The target is a bacterial VapC toxin family PIN domain ribonuclease.

Target sequence: MNFVLDCSIAMAWCFEDEATEFTDSVLEELAQGSAKVPSIWFLEVANVLAISERRGRTNQAKITQFLRLLSSLPITVDAKTGEKAFTDVLTLARTHKLTSYDAAYLELALREGLALATLDEELKRVANKLGVTIL

Starting nanobody, numbered sequentially along the chain: QVQLQESGGGLVQAGGSLRLSCAGSGRTSDIVSMAWFRQAPGKEREFVSSIYFDLNKIVYRDSVKGRFTIARDNAANAVYLQMNSLKPEDTAVYYCAARVVNTNEAYWGQGTQVTVSS

A model of the two together, with the target as the first chain:
């Protein structure tokens, strides 16, 4: 199954105390499928890792292990997020009171006809309203 | 540049046990995770279990939890799948897969047949 992967789910793989049956099930989906992410996804992941290290939640060794995991997963970057930012993404953000980052995930799911995997309840609600399948 | 070889399949009665092994060769230090899949005739290949080496994380398909155990052999580049309380619906070809750093492709073994008779 191909789906759009929110940063928050990937971060649950890094931190054992955030792991749930749901976030583990998304790893299971990747074993047979692929994920697509907006171009901002890498910056979001990097930002969470940097903040977590600064706060003592993680260290360089654990970050290296997690980045090895990410590099082995079938996650591909959408090339059109920047192109869509001031049109469809902005419209979705304004219409549904989402951040532009959340709207980027929604736009990608709508444009590609993909399911969306996220922990964000507001993003789930808007996605359901627009007919995007939630994992 | 990773080769996988499954072994340990066979015919077993319902309620019985089998232990599958998957041995890796080649650039095994680049392996991040190994997994077991199975495919019954006329069905899609389905996930069974996975082990993520650096994270010490193990995932099971719900229908095998409590019956199957995946483990890494500390002395070898191998993983095992201990299958207990086998049911006829567990009958399938079982495939080993590995994921490797900096690739989008999984490496697959040739499969081993497991047949559970009632």
């Amino acid at each position: 199954m191909n789906f759009v992967l929110d940063c928050s789910i990937a971060m649950a793989w890094c931190f054992e105390d955030e792991a749930t049956e749901f976030t583990d099930s998304v790893l299971e989906e990747l074993a047979q499928g692929s994920a697509k992410v907006p171009s901002i996804w890498f910056l979001e992941v990097a930002n969470v890792l940097a903040i977590s290290e600064r706060r003592g939640r993680t260290n360089q060794a654990k970050i290296t292990q997690f980045l090895r995991l990410l590099s082995s997963l079938p996650i591909t970057v959408d090339a059109k997020t920047g192109e869509k930012a001031f049109t469809d993404v902005l419209t979705l953000a304004r219409t549904h009171k989402l951040t532009s980052y959340d709207a980027a995930y929604l736009e990608l799911a709508l444009r590609e006809g993909l399911a969306l995997a996220t922990l964000d309840e507001e993003l789930k609600r808007v996605a359901n309203k627009l007919g995007v399948t939630i994992l | 540049q990773v080769q996988l070889q499954e072994s340990g399949g066979g015919l077993v009665q319902a309620g019985g046990s089998l232990r599958l092994s998957c041995a890796g060769s080649g650039r095994t230090s680049d392996i991040v995770s190994m997994a077991w899949f199975r495919q019954a005739p006329g069905k899609e290949r389905e996930f069974v279990s996975s082990i993520y080496f650096d994270l010490n994380k193990i995932v099971y398909r719900d229908s095998v939890k409590g019956r199957f155990t995946i483990a890494r052999d500390n002395a070898a580049n191998a993983v095992y799948l201990q299958m207990n309380s086998l049911k006829p619906e567990d009958t399938a070809v079982y495939y080993c897969a590995a994921r490797v750093v900096n690739t989008n492709e999984a490496y697959w073994g040739q499969g081993t047949q497991v047949t559970v008779s009632s």

Every structure and outcome here is a computed prediction, and none rests on a binding measurement.

What follows from changing the binder's aspartate 54 to glutamate in CDR2?

Prediction: The variant is a better predicted binder. Aspartate already lies against the target's Gln65 and forms a salt bridge with its Arg68. Glutamate keeps both and also rests against Arg68, so the extra methylene probably lets the same charge fit this helix more snugly. Glu54 enters the parent sequence.

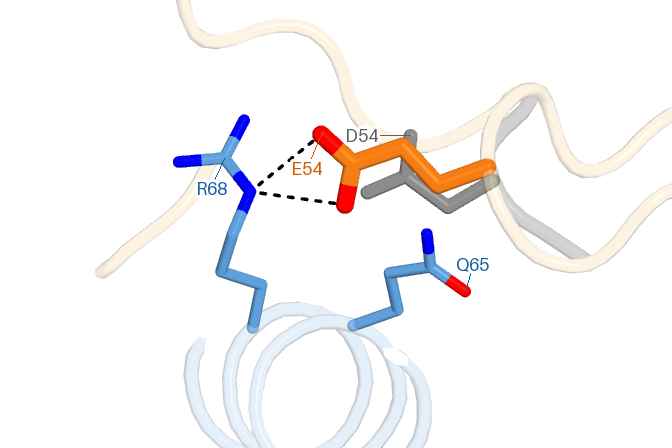
Aspartate 54 to glutamate near Gln65 and Arg68, with the old side chain gray, the new one orange and target residues blue. Here and below, any dashes link polar atoms that lie close in one sampled model; the text counts only contacts that most of the models share.

How does valine 32 to glycine, in CDR1, compare with the new parent sequence?

Prediction: By the model, it is far less likely to bind. Valine sits against the target's Leu69 and Ser72, whereas glycine only grazes Ser72. Removing the side chain probably leaves a hydrophobic patch uncovered and loosens the loop. Val32 stays.

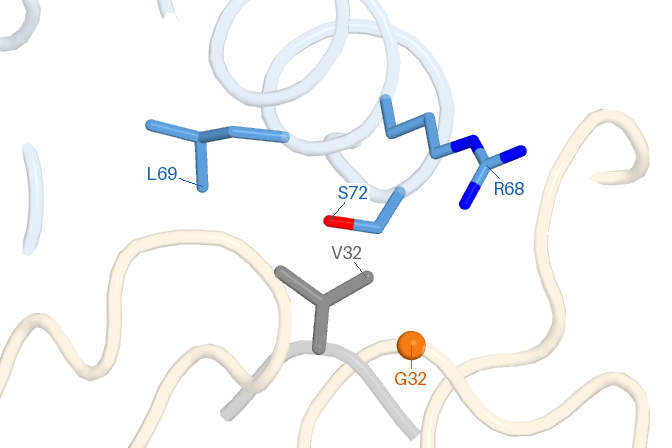
Valine 32 to glycine, with the target's Arg68, Leu69 and Ser72.

What about serine 29 to glutamate in CDR1, together with valine 101 to proline in CDR3?

Prediction: This is a poorer predicted binder. Position 29 hardly reaches the target's Arg68 with either side chain, so the added charge gains no salt bridge. Proline leans on Arg68 as valine does, but the binder's Glu54 loses its close fit there. Neither replacement can be blamed alone, and neither is kept.

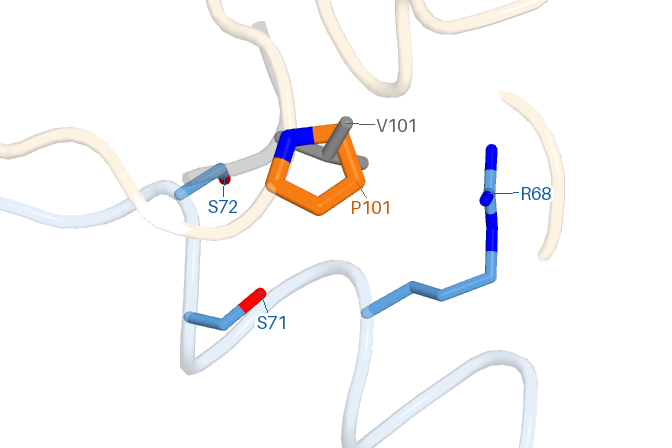
Valine 101 to proline, with the target's Arg68, Ser71 and Ser72.

How does the binder fare with serine 50 to arginine in CDR2 and threonine 103 to leucine in CDR3?

Prediction: It is a much poorer predicted binder. Arginine trades serine's hydrogen bond to the target's Glu28 for a salt bridge and contact with Ala31. Leucine loses threonine's backbone hydrogen bond to the target's Ser71 and finds no lasting partner. Crowding at 50 or loosening at 103 could be responsible, and both are dropped.

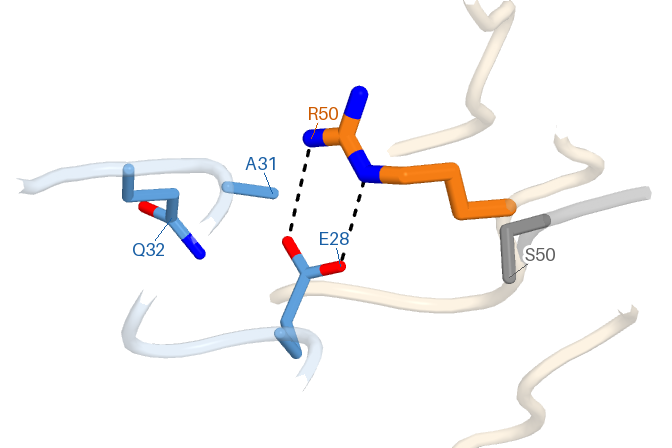
Serine 50 to arginine, with the target's Glu28, Ala31 and Gln32.

What happens with serine 50 to threonine plus asparagine 102 to glutamine in CDR3?

Prediction: The variant is far less likely to bind, by the model, which cannot place it reliably. In the parent sequence, Ser50 hydrogen-bonds to the target's Glu28, and Asn102 uses its backbone to bond with the target's Ser71. Both replacements are chemically mild, and their effects cannot be separated. Neither is retained.

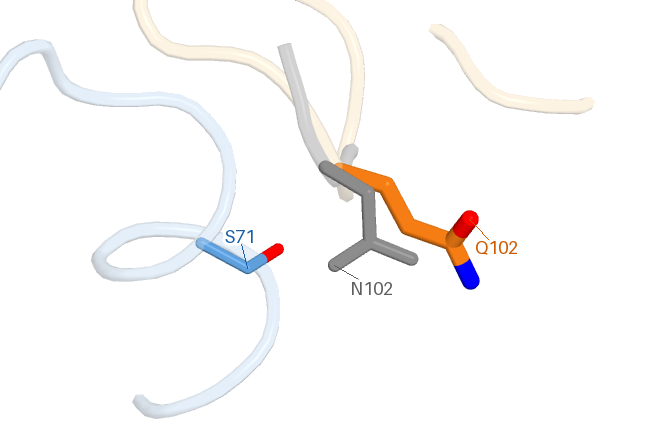
Asparagine 102 to glutamine, overlaid on the earlier design's pose beside the target's Ser71.

What is the effect of valine 101 to glutamine?

Prediction: A much poorer predicted binder results. Valine rests against the target's Arg68, while glutamine makes no stable contact. The binder's Val32 also slips off the target's Leu69. A compact nonpolar group may suit the hydrocarbon stretch of the arginine better than a flexible amide. Val101 stays.

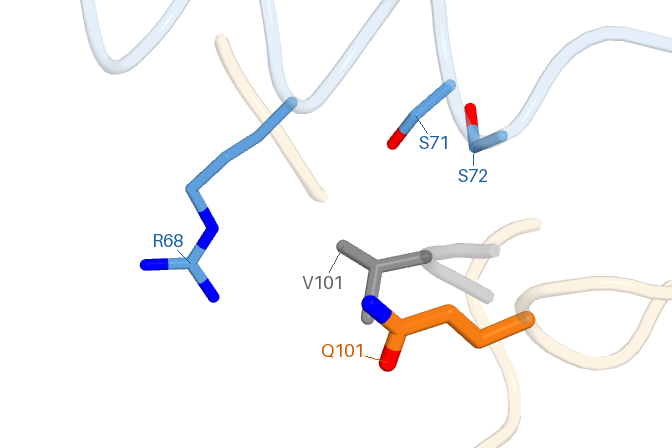
Valine 101 to glutamine, with the target's Arg68, Ser71 and Ser72.

How do serine 50 to glutamine and valine 59 to isoleucine, both in CDR2, perform together?

Prediction: The model makes this variant less likely to bind. Glutamine gives up the hydrogen bond to the target's Glu28 and only brushes Ala31. Isoleucine shifts the contact at position 59 from the target's Asp24 to Leu27 and Glu28. The lost bond is a plausible cost, though the pairing leaves that open. The parent sequence stands.

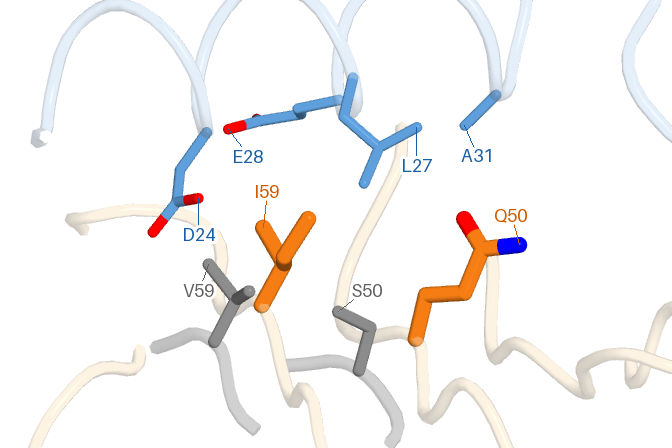
Valine 59 to isoleucine and serine 50 to glutamine, with the target's Asp24, Leu27, Glu28 and Ala31.

What does valine 101 to glutamate do?

Prediction: It gives a far poorer predicted binder. Glutamate keeps valine's contact with the target's Arg68 and adds a salt bridge, so the contacts do not explain the result. Arg68 already pairs with the binder's Glu54, and a further acid may not repay the cost of shedding its water. Valine is retained.

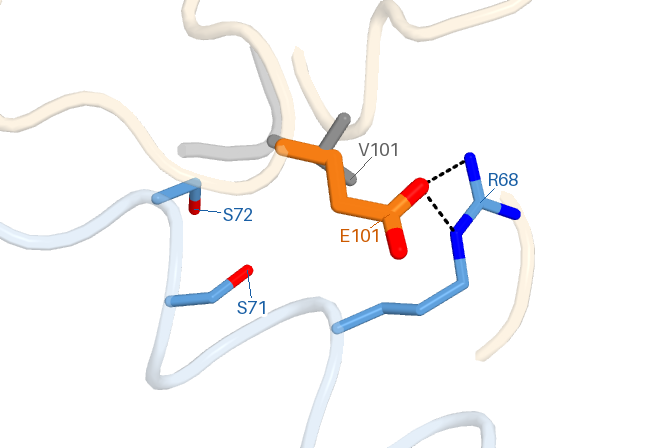
Valine 101 to glutamate, with the target's Arg68, Ser71 and Ser72.

What comes of serine 50 to asparagine?

Prediction: The variant is much less likely to bind, by the model, and has no dependable docked position. Because this replacement comes alone, it shows that position 50 is sensitive. Serine's small hydroxyl may meet the target's Glu28 in a geometry that other polar groups cannot copy. Ser50 stays.

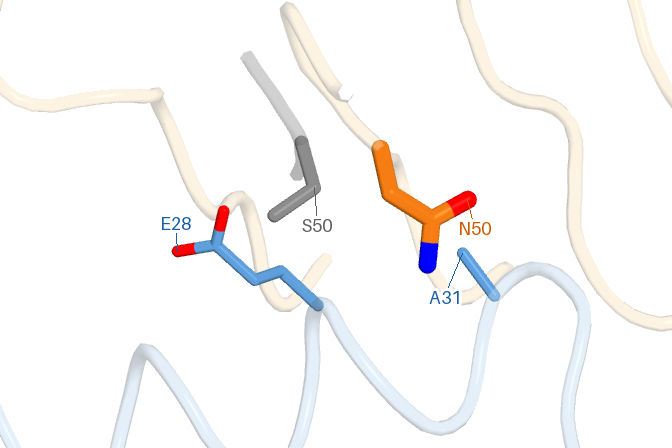
Serine 50 to asparagine, with the target's Glu28 and Ala31.

How does tyrosine 52 to asparagine, in CDR2, turn out?

Prediction: This is a much poorer predicted binder. Tyrosine spans the target's Leu27 and Leu69, on separate helices, and hydrogen-bonds to Glu28. Asparagine keeps only a faint touch on Leu69. It is probably too short and polar to cover the leucines, and it is not adopted.

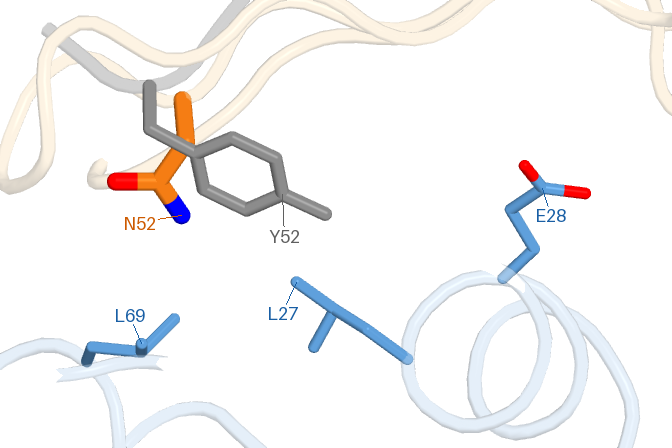
Tyrosine 52 to asparagine, with the target's Leu27, Glu28 and Leu69.

What results from arginine 99 to lysine with valine 100 to glycine, both in CDR3?

Prediction: By the model, the variant is far less likely to bind, and its placement is uncertain. The parent's Arg99 hydrogen-bonds to the backbone of the target's Leu30 and Ser72 and lies against Ser72 and Pro74, while Val100 scarcely meets the target. Lysine keeps the charge but lacks arginine's broad bonding group, and glycine may slacken the loop. Either could matter, and both are discarded.

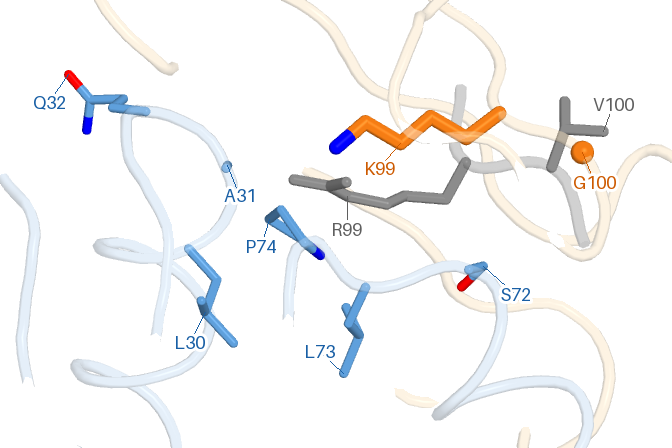
Arginine 99 to lysine and valine 100 to glycine, with the target's Leu30 to Gln32 and Ser72 to Pro74.

What about aspartate 30 to leucine in CDR1?

Prediction: The outcome is a far poorer predicted binder. Both side chains only skim the target's Arg68, so direct contacts explain little. The binder's Val32 loses its hold on the target's Leu69, suggesting that aspartate helps shape CDR1. Asp30 remains.

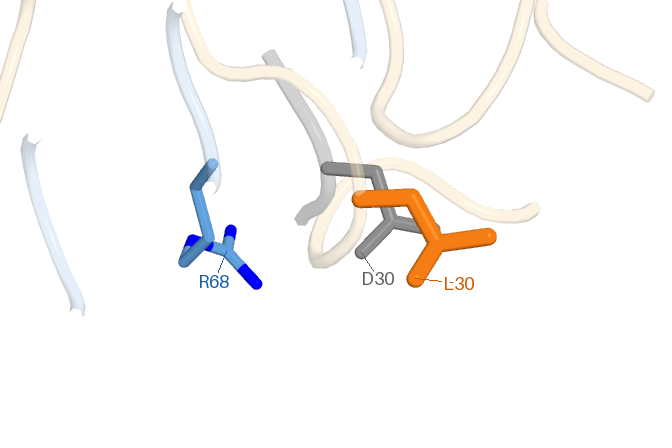
Aspartate 30 to leucine, with the target's Arg68.

How does the model treat valine 32 to leucine?

Prediction: The variant is less likely to bind, by the model. Leucine keeps contact with the target's Ser72 but exchanges Leu69 for Arg68. In the binder, Val101 loses Arg68 and Arg99 loses its hydrogen bonds to the target's backbone. Taken with the glycine variant, this suggests a space sized for valine, which stays.

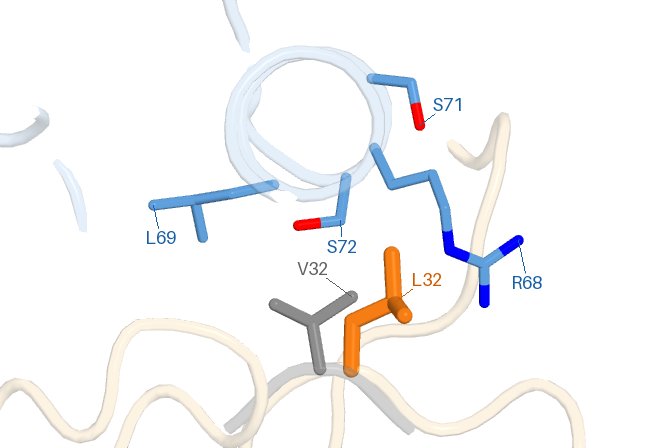
Valine 32 to leucine, with the target's Arg68, Leu69, Ser71 and Ser72.

What follows from tyrosine 52 to proline?

Prediction: It is a much poorer predicted binder, with no trustworthy arrangement on the target. Proline has neither tyrosine's reach across the target's Leu27 and Leu69 nor a hydroxyl for Glu28, and it may also distort CDR2. Tyr52 is kept.

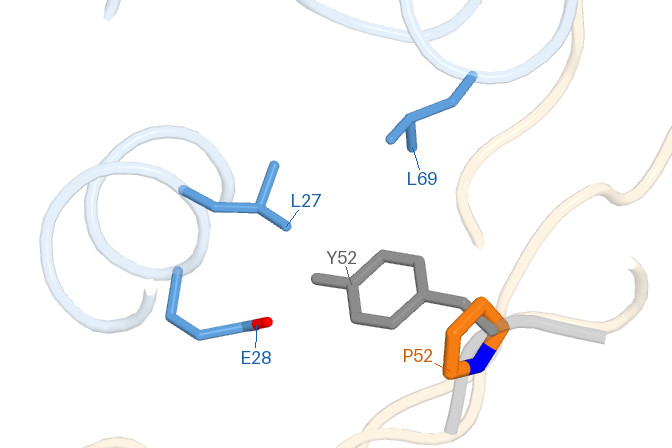
Tyrosine 52 to proline, with the target's Leu27, Glu28 and Leu69.

What is the effect of alanine 106 to threonine in CDR3?

Prediction: The model finds this variant more likely to bind. Alanine hardly reaches the target's Ala31, whereas threonine rests against it and hydrogen-bonds to its backbone. The binder's Trp108 also gains contact with Ala31, and its Arg99 swings from the target's Leu30 and Ser72 to Leu27 and Glu28. A small hydroxyl side chain seems well suited to this accessible stretch of helix backbone. Thr106 joins Glu54 in the parent sequence.

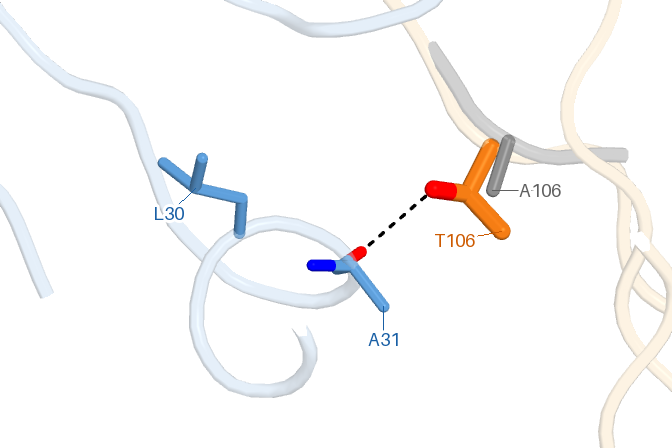
Alanine 106 to threonine, with the target's Leu30 and Ala31.

How do tyrosine 52 to valine and valine 101 to aspartate compare with this parent sequence?

Prediction: They make a far poorer predicted binder, which the model cannot dock with any certainty. The variant removes the ring that covers the target's Leu27, Glu28 and Leu69, and the nonpolar group beside Arg68. The result agrees with earlier variants at both positions but cannot be divided between them. Neither replacement carries forward.

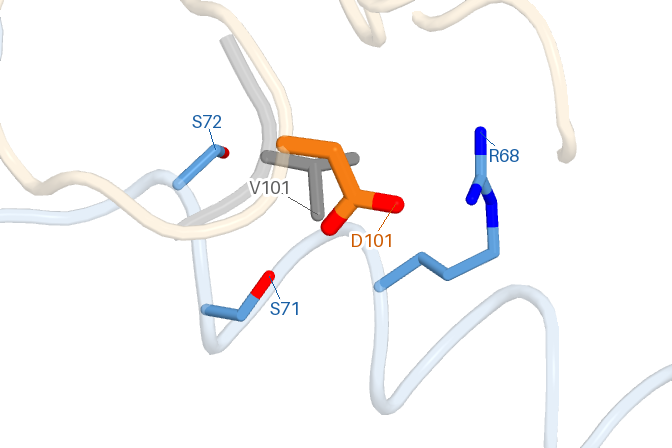
Valine 101 to aspartate, overlaid on the earlier design's pose with the target's Arg68, Ser71 and Ser72.

What happens with threonine 103 to valine and asparagine 104 to arginine in CDR3?

Prediction: The variant is a better predicted binder. Valine gives up threonine's backbone hydrogen bond to the target's Ser71 and only brushes that region. Arginine extends asparagine's contact with the target's Pro74 to Leu73, and the binder's Arg99 leaves Leu27 and Glu28 to return to Ser72. Wider coverage of this target loop may outweigh the lost bond, though neither replacement is tested alone. Both are kept.

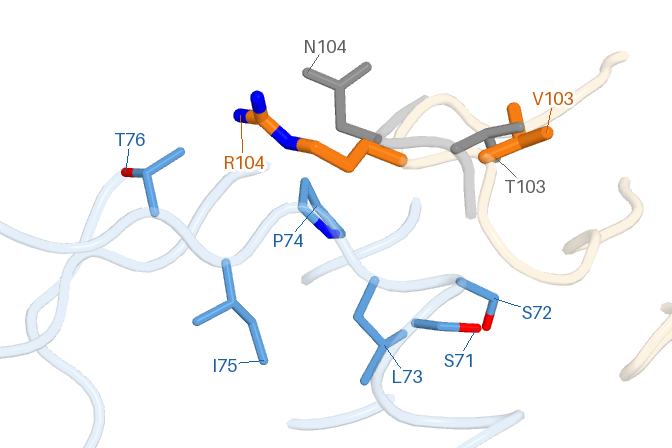
Asparagine 104 to arginine and threonine 103 to valine, with the target's Ser71 to Thr76.

That variant is the best overall. Carrying Glu54, Val103, Arg104 and Thr106, it is a far better predicted binder than the starting nanobody, and its interface is modelled with confidence.

Final sequence: QVQLQESGGGLVQAGGSLRLSCAGSGRTSDIVSMAWFRQAPGKEREFVSSIYFELNKIVYRDSVKGRFTIARDNAANAVYLQMNSLKPEDTAVYYCAARVVNVRETYWGQGTQVTVSS

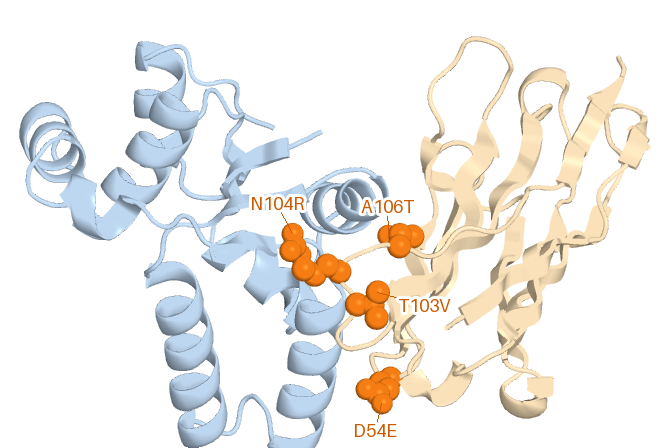
The whole final complex, with the target pale blue, the binder pale orange and side chains that differ from the start as orange spheres.

For this target, the predictions favor a binder that spans two helices and reaches the loop at Leu73 and Pro74. At the center, they favor the binder's Tyr52 as an aromatic cover for the target's Leu27 and Leu69, with its hydroxyl and that of the small Ser50 directed at the target's Glu28. Compact valines at binder positions 32 and 101 suit the surface formed by Arg68, Leu69 and Ser72. Glutamate at 54 suits Arg68 better than aspartate, while the binder's Lys57 and Lys65, never varied, pair with the target's Asp24 and Glu21.

In CDR3, the favored design bonds to the target's backbone through Arg99, Asn102 and Thr106, and lays the long Arg104, accompanied by Val103, along the target's loop. The binder's framework residues Phe37, Arg45, Phe47 and Trp108 cover the target's helix from Glu28 to Gln32.

The predictions disfavor replacing the binder's Ser50 or Tyr52, resizing Val32, putting leucine in place of Asp30, or placing an amide or acid at 101. They also warn against counting on an added salt bridge at the expense of a side chain that already fits.